Reading an antibody interface one mutation at a time

The target is a tautomerase family protein from Bacteria, and the binder is an antibody Fv with a heavy chain (HC) and a light chain (LC), each numbered sequentially from its first residue.

Target sequence: MCRPKLSEVVHSCLVYALALPVKKRFQRFFPLTADDFIFPSDRSAHYTIVEIYMFEGRSEAAKKRLIRLLFERFAAELNYDVNDLEVNLIETPRANWGIRGRPGDELALSYDVEV

Starting antibody: VH: QVQLVQSGAEVKKPGSSVKVSCKASGGSISNFRVSWVRQAPGQGLEWMGWISLILDMENYAQKFQGRVIITADESSNTAYMELNSLKSEDTAVYYCAKKALAMLLPRGVPSKNALDIWGQGTMVTVSS VL: DIVLTQTPLSLPVSLGDQASISCRSSQSLKNSFSNKNFHWYLQKPGQSPKLLIYKVSNRDSGVPDRFSGSGSGTDFTLKISRVEAEDLGVYFCSQFTFDMTYTFGAGTKLELK

The predicted pose of the binder on its target:
């Protein structure tokens, strides 16, 4: 229903906070019904968990900026209550990624990972 | 409740710089996104950029990139806009304006997502 | 860059008239669903701009109900049902975009005939 806006807000935040190239949008949506999603009563039916998988190497400041920007943009653009959003940044070493047939540390990236 | 009070009028020569201040009261500047908007005499409003201390971010209009520096100082509760290499075309009233961060609003209060409080403006005149 | 085009640029009226101000955003603005970060500001003579209408149609606190905003997509309208002397000034449309930039229209001066 609001997935195009949700997708755009999340991607925009990654572009601004992590200098992600604009065309590098990789997203999966996992819609859950009430029977499959159990959470405390201080969340609403809009409760959303955002998991972001990323290479290690971003500064603590950049990661905190991303988290704060996500909360602000969800509140301002999607009318989210801050209690209805949770964000988890999942960092892994480049060598633990398999991308285009190679370990991630054996590829040249088109953008700077360290910000 | 929140008020933005700007520094006084300035007369500058071409090639010089100006730094306009915007002091907040009734709220912490760190809780706002502060924009700078200018208005040449008889002309419309032109957005220059914004800063947010909590987000640790700035954004500038392309036209002003490289000439404008927007900063904020939490201890003095003051935002600043510095415009360098002044030209006669930079003669304008310069406004600061704020947007409350939506994530800090009380539960159930929807965001306006708009510039809801403006400073009184600072006239900057660039003449030889 | 997004461009907001206001028409008319000058709107002479008599007190009591209905007034209508249009604002069109450029085609590069695409609302895939209700993107309502479109606002109207009023600048009275000698004053700073003040927020009038936020998110297309919501009046800010203290704004009389003779003001109404409407629109969607690229076309937005501000109407004043009965112009009063305190309504004179310059009206600006504005949009805050997903790339976190602001754009203003050139303004519409509401003035007495």
């Amino acid at each position: 229903m609001c997935r195009p806006k949700l997708s755009e807000v999340v991607h925009s935040c990654l572009v601004y906070a992590l200098a992600l190239p604009v065309k590098k949008r990789f997203q999966r949506f996992f819609p859950l019904t009430a029977d499959d999603f159990i959470f405390p009563s201080d969340r609403s039916a809009h409760y959303t968990i955002v998991e972001i998988y990323m290479f290690e190497g971003r500064s603590e400041a950049a990661k905190k900026r991303l988290i704060r920007l996500l909360f602000e943009r969800f509140a301002a653009e999607l009318n989210y209550d801050v209690n209805d959003l949770e964000v988890n940044l999942i960092e892994t070493p480049r060598a633990n990624w398999g991308i285009r047939g190679r370990p991630g540390d054996e590829l040249a990236l088109s953008y700077d990972v360290e910000v | 409740q929140v008020q933005l009070v700007q520094s006084g009028a300035e007369v500058k020569k071409p090639g010089s710089s100006v730094k306009v201040s915007c002091k907040a009261s009734g709220g912490s500047i760190s809780n706002f996104r502060v924009s700078w908007v200018r208005q040449a005499p008889g002309q419309g409003l032109e957005w220059m950029g914004w800063i947010s201390l909590i987000l640790d971010m700035e954004n500038y209009a392309q036209k002003f990139q490289g000439r404008v520096i927007i900063t904020a100082d939490e201890s003095s509760n003051t935002a600043y806009m510095e415009l360098n290499s002044l030209k006669s075309e930079d003669t304008a009233v310069y406004y600061c304006a704020k947007k409350a961060l939506a994530m800090l609003l009380p539960r159930g209060v929807p965001s306006k997502n708009a510039l809801d409080i403006w400073g009184q403006g600072t006239m900057v005149t660039v003449s030889s | 860059d997004i461009v907001l085009t206001q028409t008319p640029l000058s709107l002479p009226v008599s007190l009591g008239d209905q007034a209508s101000i249009s604002c069109r955003s450029s085609q590069s603005l695409k609302n895939s669903f209700s993107n309502k970060n479109f606002h109207w500001y009023l600048q009275k003579p000698g004053q700073s701009p003040k927020l009038l209408i936020y998110k297309v149609s919501n009046r800010d606190s203290g704004v009389p109900d003779r003001f109404s905003g409407s629109g969607s997509g690229t076309d937005f309208t501000l109407k004043i049902s009965r112009v009063e002397a305190e309504d004179l000034g310059v009206y600006f449309c504005s949009q805050f975009t997903f790339d976190m930039t602001y754009t203003f229209g050139a303004g519409t001066k509401l003035e007495l005939k």

Every structure and every change in binding described here is computed, not measured, and any of them could be mistaken.

Does the HC R107F / HC N113L / LC D99E variant enhance binding of the antibody to the target? No, it is predicted to reduce binding by a large margin. In the starting design, HC R107 in CDR-H3 forms a salt bridge with target D81, and its side chain hydrogen-bonds to the backbone of D42. The side chain of HC N113, also in CDR-H3, hydrogen-bonds to E77, while LC D99 in CDR-L3 touches Y16 and bonds to it through its backbone. The model can't place the triple variant reliably, so its new contacts are unknown. The loss may come from giving up polar partners at two HC positions, but the three mutations can't be separated. The starting design remains the current lead.

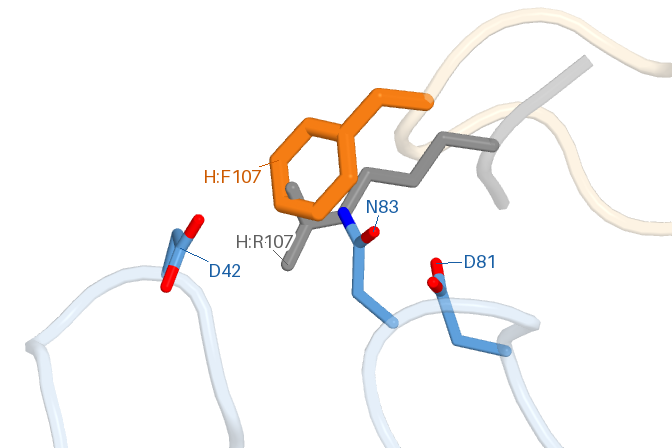
HC R107F, with target residues D42, D81 and N83 in blue, the old side chain in gray and the new one in orange. In every panel, a dashed line is a polar contact in that particular model; a bond that most other predictions lack is treated as absent in the text.

I'm planning to introduce HC L55I. What happens to binding? It is predicted to stay put. HC L55 sits in CDR-H2 and rests against target R68, L69 and E72, and I55 touches the same three residues. Leucine and isoleucine are similar in size and equally greasy, which probably explains the flat result. The lead is unchanged.

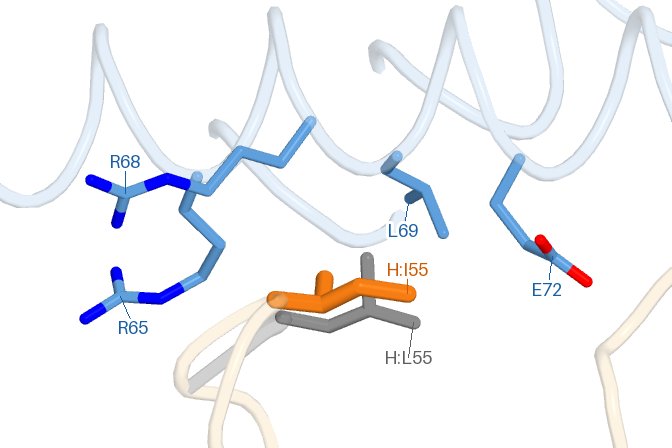
HC L55I beside target residues R65, R68, L69 and E72.

Say whether HC N113Y raises binding. It doesn't; the prediction is that it lowers it. This round changes N113 alone. The asparagine's hydrogen bond to target E77 disappears, and the tyrosine lies against A76 and E77 instead. A likely reading is that the bulky ring doesn't make up for the small polar group it replaces. N113 stays in the lead.

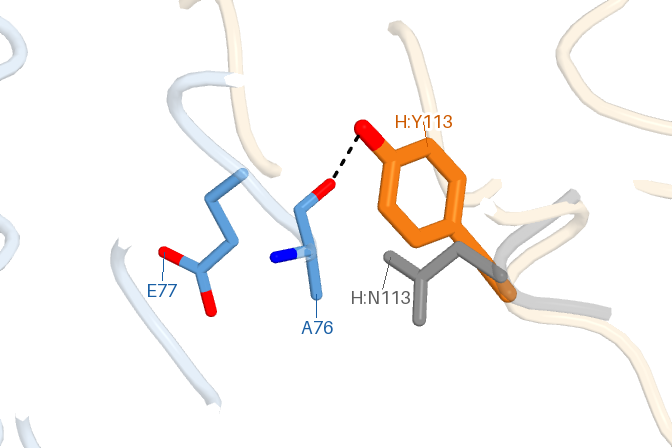
HC N113Y beside target residues A76 and E77.

Is HC K99M tolerated without loss of affinity? Yes, and predicted affinity even improves. This may surprise you, because K99 in CDR-H3 forms a salt bridge with target E72, and M99 has no steady contact with the target at all. In the new model, though, HC R33 in CDR-H1 forms a salt bridge with E72, so the acid still has a positive partner. The side chain of HC N113 also moves its hydrogen bond from E77 to the backbone of A76. The change of partner at E72 may be part of the gain, though the contacts don't prove it. K99M is carried forward, and the design containing it becomes the current lead.

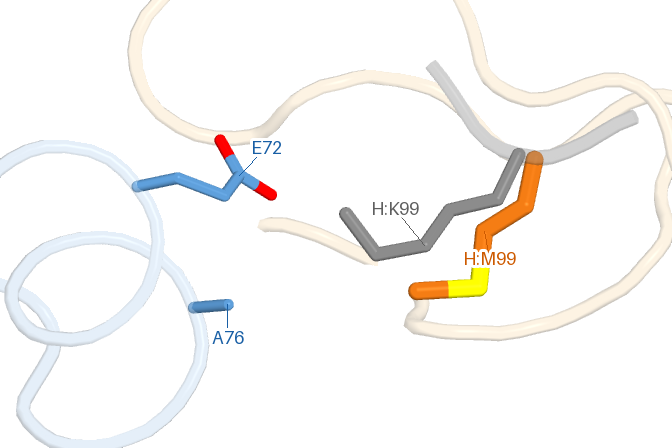
HC K99M beside target residues E72 and A76.

Is HC N113V harmful or helpful? Harmful, according to the prediction. Valine can't form the side-chain hydrogen bond that N113 now makes to the backbone of target A76, and it only grazes that residue. Elsewhere, HC L55 loses its contact with L69, and LC D99 loses its backbone hydrogen bond to Y16. Together with the tyrosine result, this suggests that the position wants asparagine's compact polar group, not simply something that fills space. The lead keeps N113.

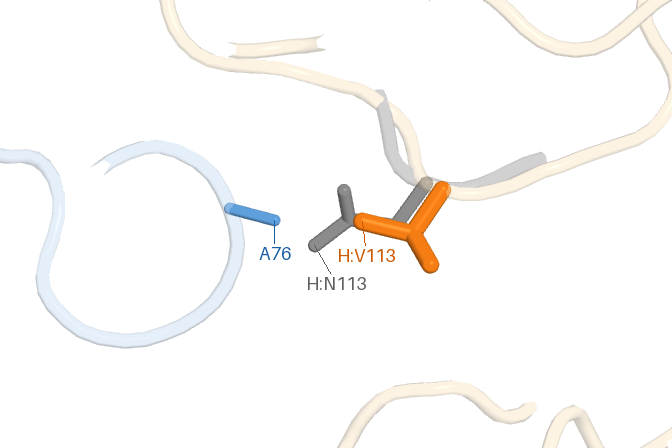
HC N113V beside target residue A76.

For the HC I54L variant, indicate the direction of any change in binding to the target. Upward: binding is predicted to improve. Residue 54 is in CDR-H2, next to L55, and both the old isoleucine and the new leucine have only a slight contact with target R68. The model even loses two contacts elsewhere, between HC L55 and L69 and between the LC D99 backbone and Y16. The listed contacts therefore don't explain the gain, and it is better to say so than to invent a cause. I54L joins K99M in the current lead.

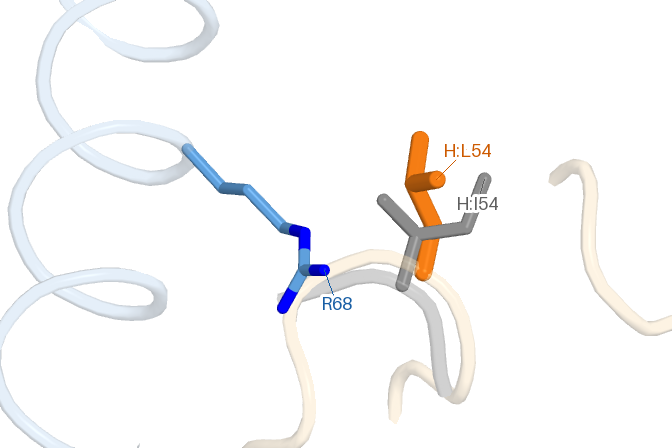
HC I54L beside target residue R68.

Does the HC E58P variant enhance binding of the antibody to the target? No, the prediction is reduced binding. E58, also in CDR-H2, merely brushes target Y16. P58 gains a backbone hydrogen bond to Y16, and LC F33 picks up a contact with V9, so by contacts alone you might have expected a gain. Proline restricts the backbone, and that may cost more than the new contacts return, but the model doesn't show this directly. E58 stays.

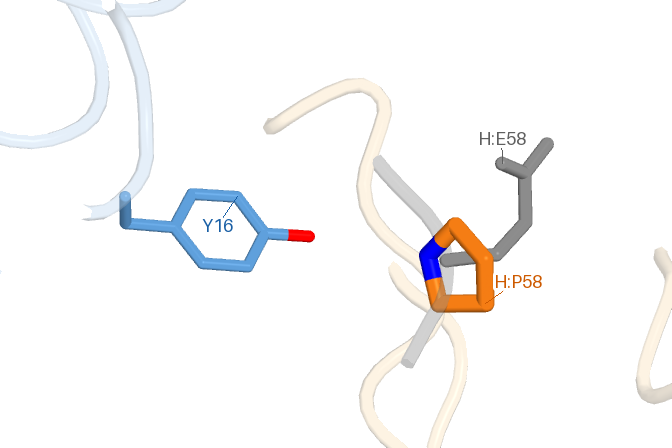
HC E58P beside target residue Y16.

I'm planning to introduce HC L55Y. What happens to binding? It is predicted to decrease sharply. In the current lead, L55 lies against target R68 and E72. No dependable placement is available for the tyrosine variant, so what replaces those contacts can't be said. Tyrosine is larger than leucine and carries a polar hydroxyl, and either feature might be unwelcome where isoleucine was accepted. The lead keeps L55.

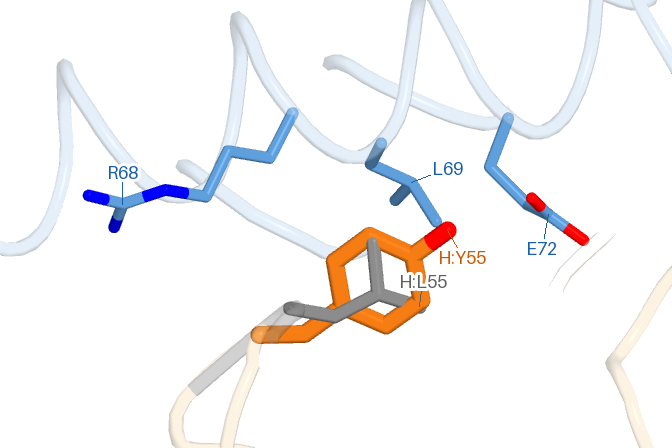
HC L55Y beside target residues R68, L69 and E72.

Say whether LC F33Q raises binding. It doesn't; predicted binding is flat. F33 is in CDR-L1 and rests on target P4 and K5. Q33 keeps the contact with K5 and exchanges P4 for E77. An aromatic ring seems not to be essential here, perhaps because a polar side chain can sit comfortably beside charged residues. The lead retains F33.

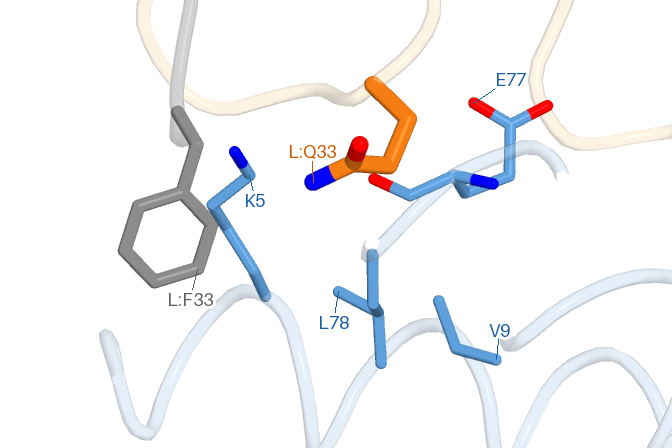
LC F33Q beside target residues K5, V9, E77 and L78, with the old binder laid onto the new pose.

Is HC A102L / HC M103S / HC R107S tolerated without loss of affinity? No, a large loss of affinity is predicted. All three residues are in CDR-H3. In the lead, A102 fits against target A75 and A76, M103 covers F71 and E72, and both form backbone hydrogen bonds to E72. R107 has a salt bridge with D81. The variant's pose is too uncertain to compare contact by contact. The round adds bulk at one position and removes it at two others, so any of the mutations, or the combination, could be responsible. None is kept.

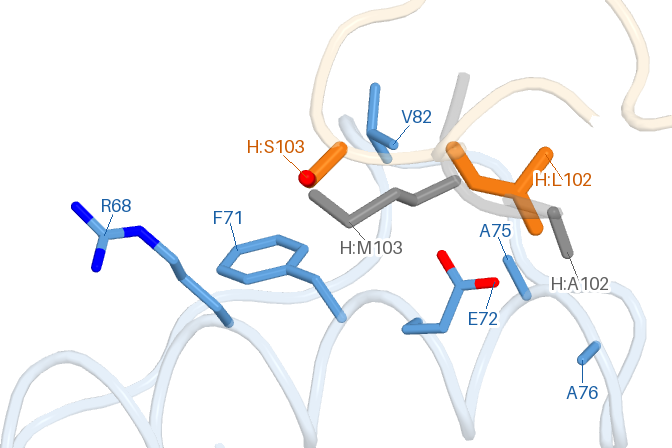
HC A102L and HC M103S beside target residues R68, F71, E72, A75, A76 and V82.

Is LC N37V harmful or helpful? Neither, as far as the prediction goes. N37 in CDR-L1 hydrogen-bonds to target E77 through its side chain, and V37 has no steady contact. Meanwhile LC F98 shifts, gaining A76 and E77 but losing E8 and S12. Those new contacts may offset the lost hydrogen bond. The lead keeps N37.

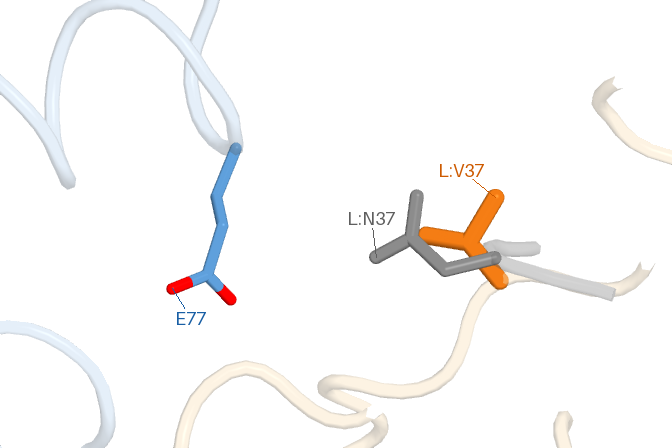
LC N37V beside target residue E77.

For the HC S52D / HC L54I / HC M103L variant, indicate the direction of any change in binding to the target. Downward: binding is predicted to deteriorate badly. S52 in CDR-H2 has no steady target contact, L54I undoes a mutation already in the lead, and M103 is the residue covering F71 and E72. The model gives no trustworthy arrangement for the variant. A new negative charge at position 52 is one possible cause, but this round can't isolate it. The lead is unchanged.

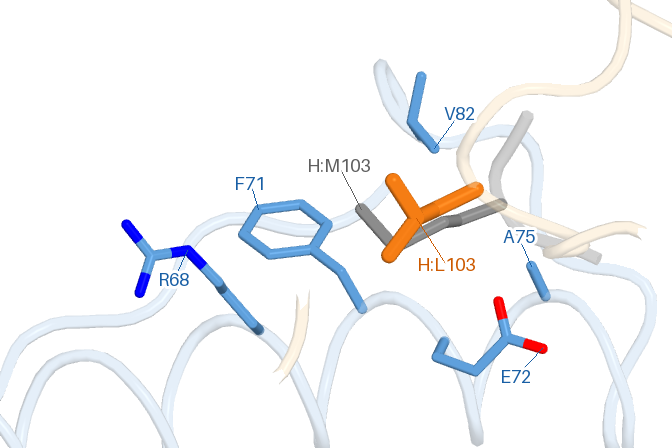
HC M103L beside target residues R68, F71, E72, A75 and V82.

Does the HC M103F / HC R107P / LC F96Y variant enhance binding of the antibody to the target? Yes, it is predicted to enhance binding. F103 keeps everything M103 had: contact with target F71 and E72, and the backbone hydrogen bond to E72. P107 gives up the salt bridge with D81 and only grazes it, while LC Y96, in CDR-L3, lightly meets E77. Around them, HC L54 now rests on R68, HC L55 regains L69 and LC F98 reaches E77, though LC N37 loses its bond to E77 and LC M100 loses L69. The added hydrophobic contact may help, but credit can't be divided among the three. All three enter the current lead.

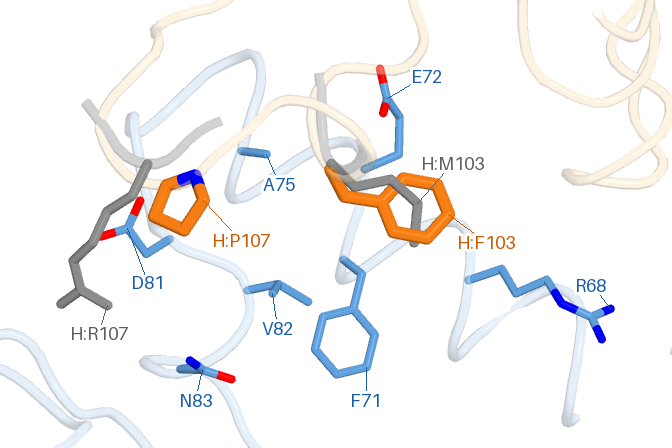
HC M103F and HC R107P beside target residues R68, F71, E72, A75, D81, V82 and N83.

I'm planning to introduce HC F103M, which reverses one of those three. What happens to binding? It is predicted to stay put. M103 makes the same contacts with target F71 and E72 and the same backbone hydrogen bond. LC M100 regains L69, while HC L54 loses R68 and LC F98 loses E77. Both side chains are large and hydrophobic, which probably makes them interchangeable. It also hints that the previous gain depended more on R107P, F96Y or both. F103 stays in the lead.

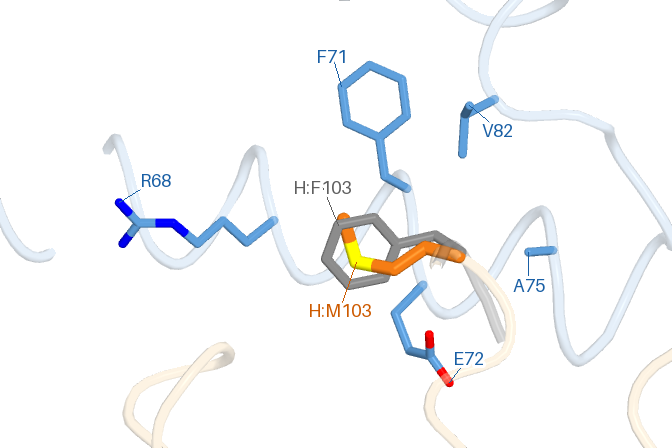
HC F103M beside target residues R68, F71, E72, A75 and V82.

Say whether HC L55F raises binding. It doesn't; it is predicted to lower it greatly. Yet F55 still touches target R68, L69 and E72, just as L55 does, and the only other shift is that E77 passes from LC F98 to LC F33. The contact list doesn't account for so large a drop. Since tyrosine also fared badly here, a bulky aromatic ring may simply be a poor fit. L55 stays.

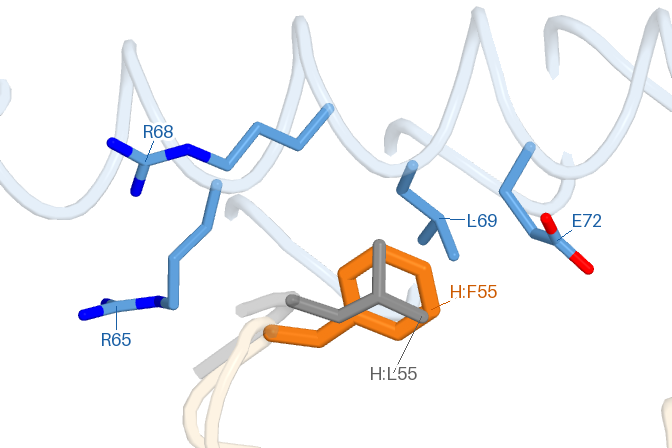
HC L55F beside target residues R65, R68, L69 and E72.

Is HC F103V / HC N113T / LC F98T tolerated without loss of affinity? No, a large loss is predicted. V103 keeps its backbone hydrogen bond to target E72 but no longer covers F71 and E72. T113 only skims A76, without N113's hydrogen bond to that residue's backbone. T98, in CDR-L3, keeps its backbone hydrogen bond to R73 but loses F98's broad contact with E8, V9, S12, R73 and E77. Less hydrophobic cover is a reasonable explanation, though the three effects can't be separated. The lead stands.

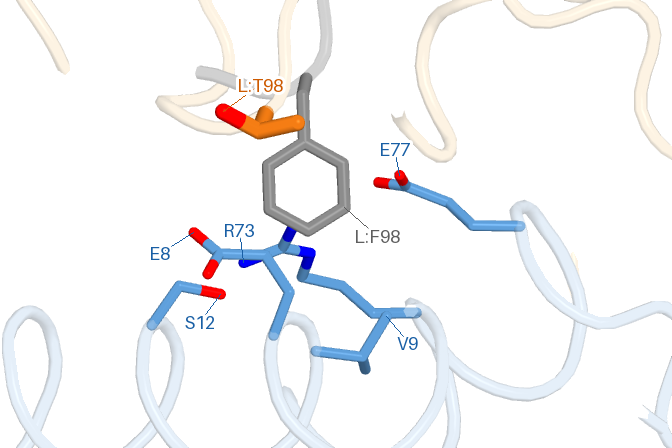
LC F98T beside target residues E8, V9, S12, R73 and E77.

The best design overall is therefore the one that carries HC I54L, HC K99M, HC M103F, HC R107P and LC F96Y, and it is predicted to bind far better than the starting antibody.

Final antibody: VH: QVQLVQSGAEVKKPGSSVKVSCKASGGSISNFRVSWVRQAPGQGLEWMGWISLLLDMENYAQKFQGRVIITADESSNTAYMELNSLKSEDTAVYYCAKMALAFLLPPGVPSKNALDIWGQGTMVTVSS VL: DIVLTQTPLSLPVSLGDQASISCRSSQSLKNSFSNKNFHWYLQKPGQSPKLLIYKVSNRDSGVPDRFSGSGSGTDFTLKISRVEAEDLGVYFCSQYTFDMTYTFGAGTKLELK

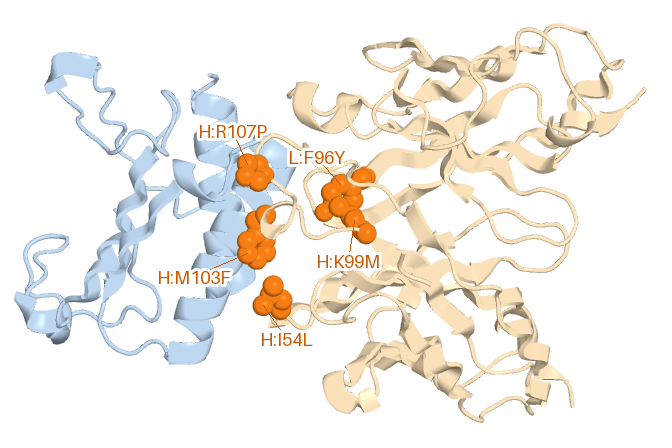
The whole final complex, with the target in pale blue, the binder in pale orange and the side chains that differ from the start as orange spheres.

What does this target want from a binder? The predictions favor a hydrophobic patch bordered by well-matched charges. At HC 55, facing R68, L69 and E72, they favor leucine or isoleucine and disfavor phenylalanine and tyrosine. At HC 103, over F71 and E72, methionine and phenylalanine do equally well; serine, leucine and valine appeared only in groups that failed, so doubt remains about each. LC F98 offers broad hydrophobic contact, and its replacement by threonine was likewise never tested alone.

At HC 113, keep asparagine: tyrosine and valine each weaken predicted binding on their own. For charge, the final model pairs HC R33 with E72 and HC D56 with R65, sensible pairs to preserve although neither was mutated. A salt bridge isn't automatically worth keeping, however. Binding is predicted to improve when K99 becomes methionine, and the group that removed R107's bridge to D81 improved too.

Leucine is favored over isoleucine at HC 54, for reasons the contacts don't reveal. Avoid proline at HC 58. LC 33 and LC 37 look more forgiving, since glutamine and valine, respectively, leave predicted binding unchanged.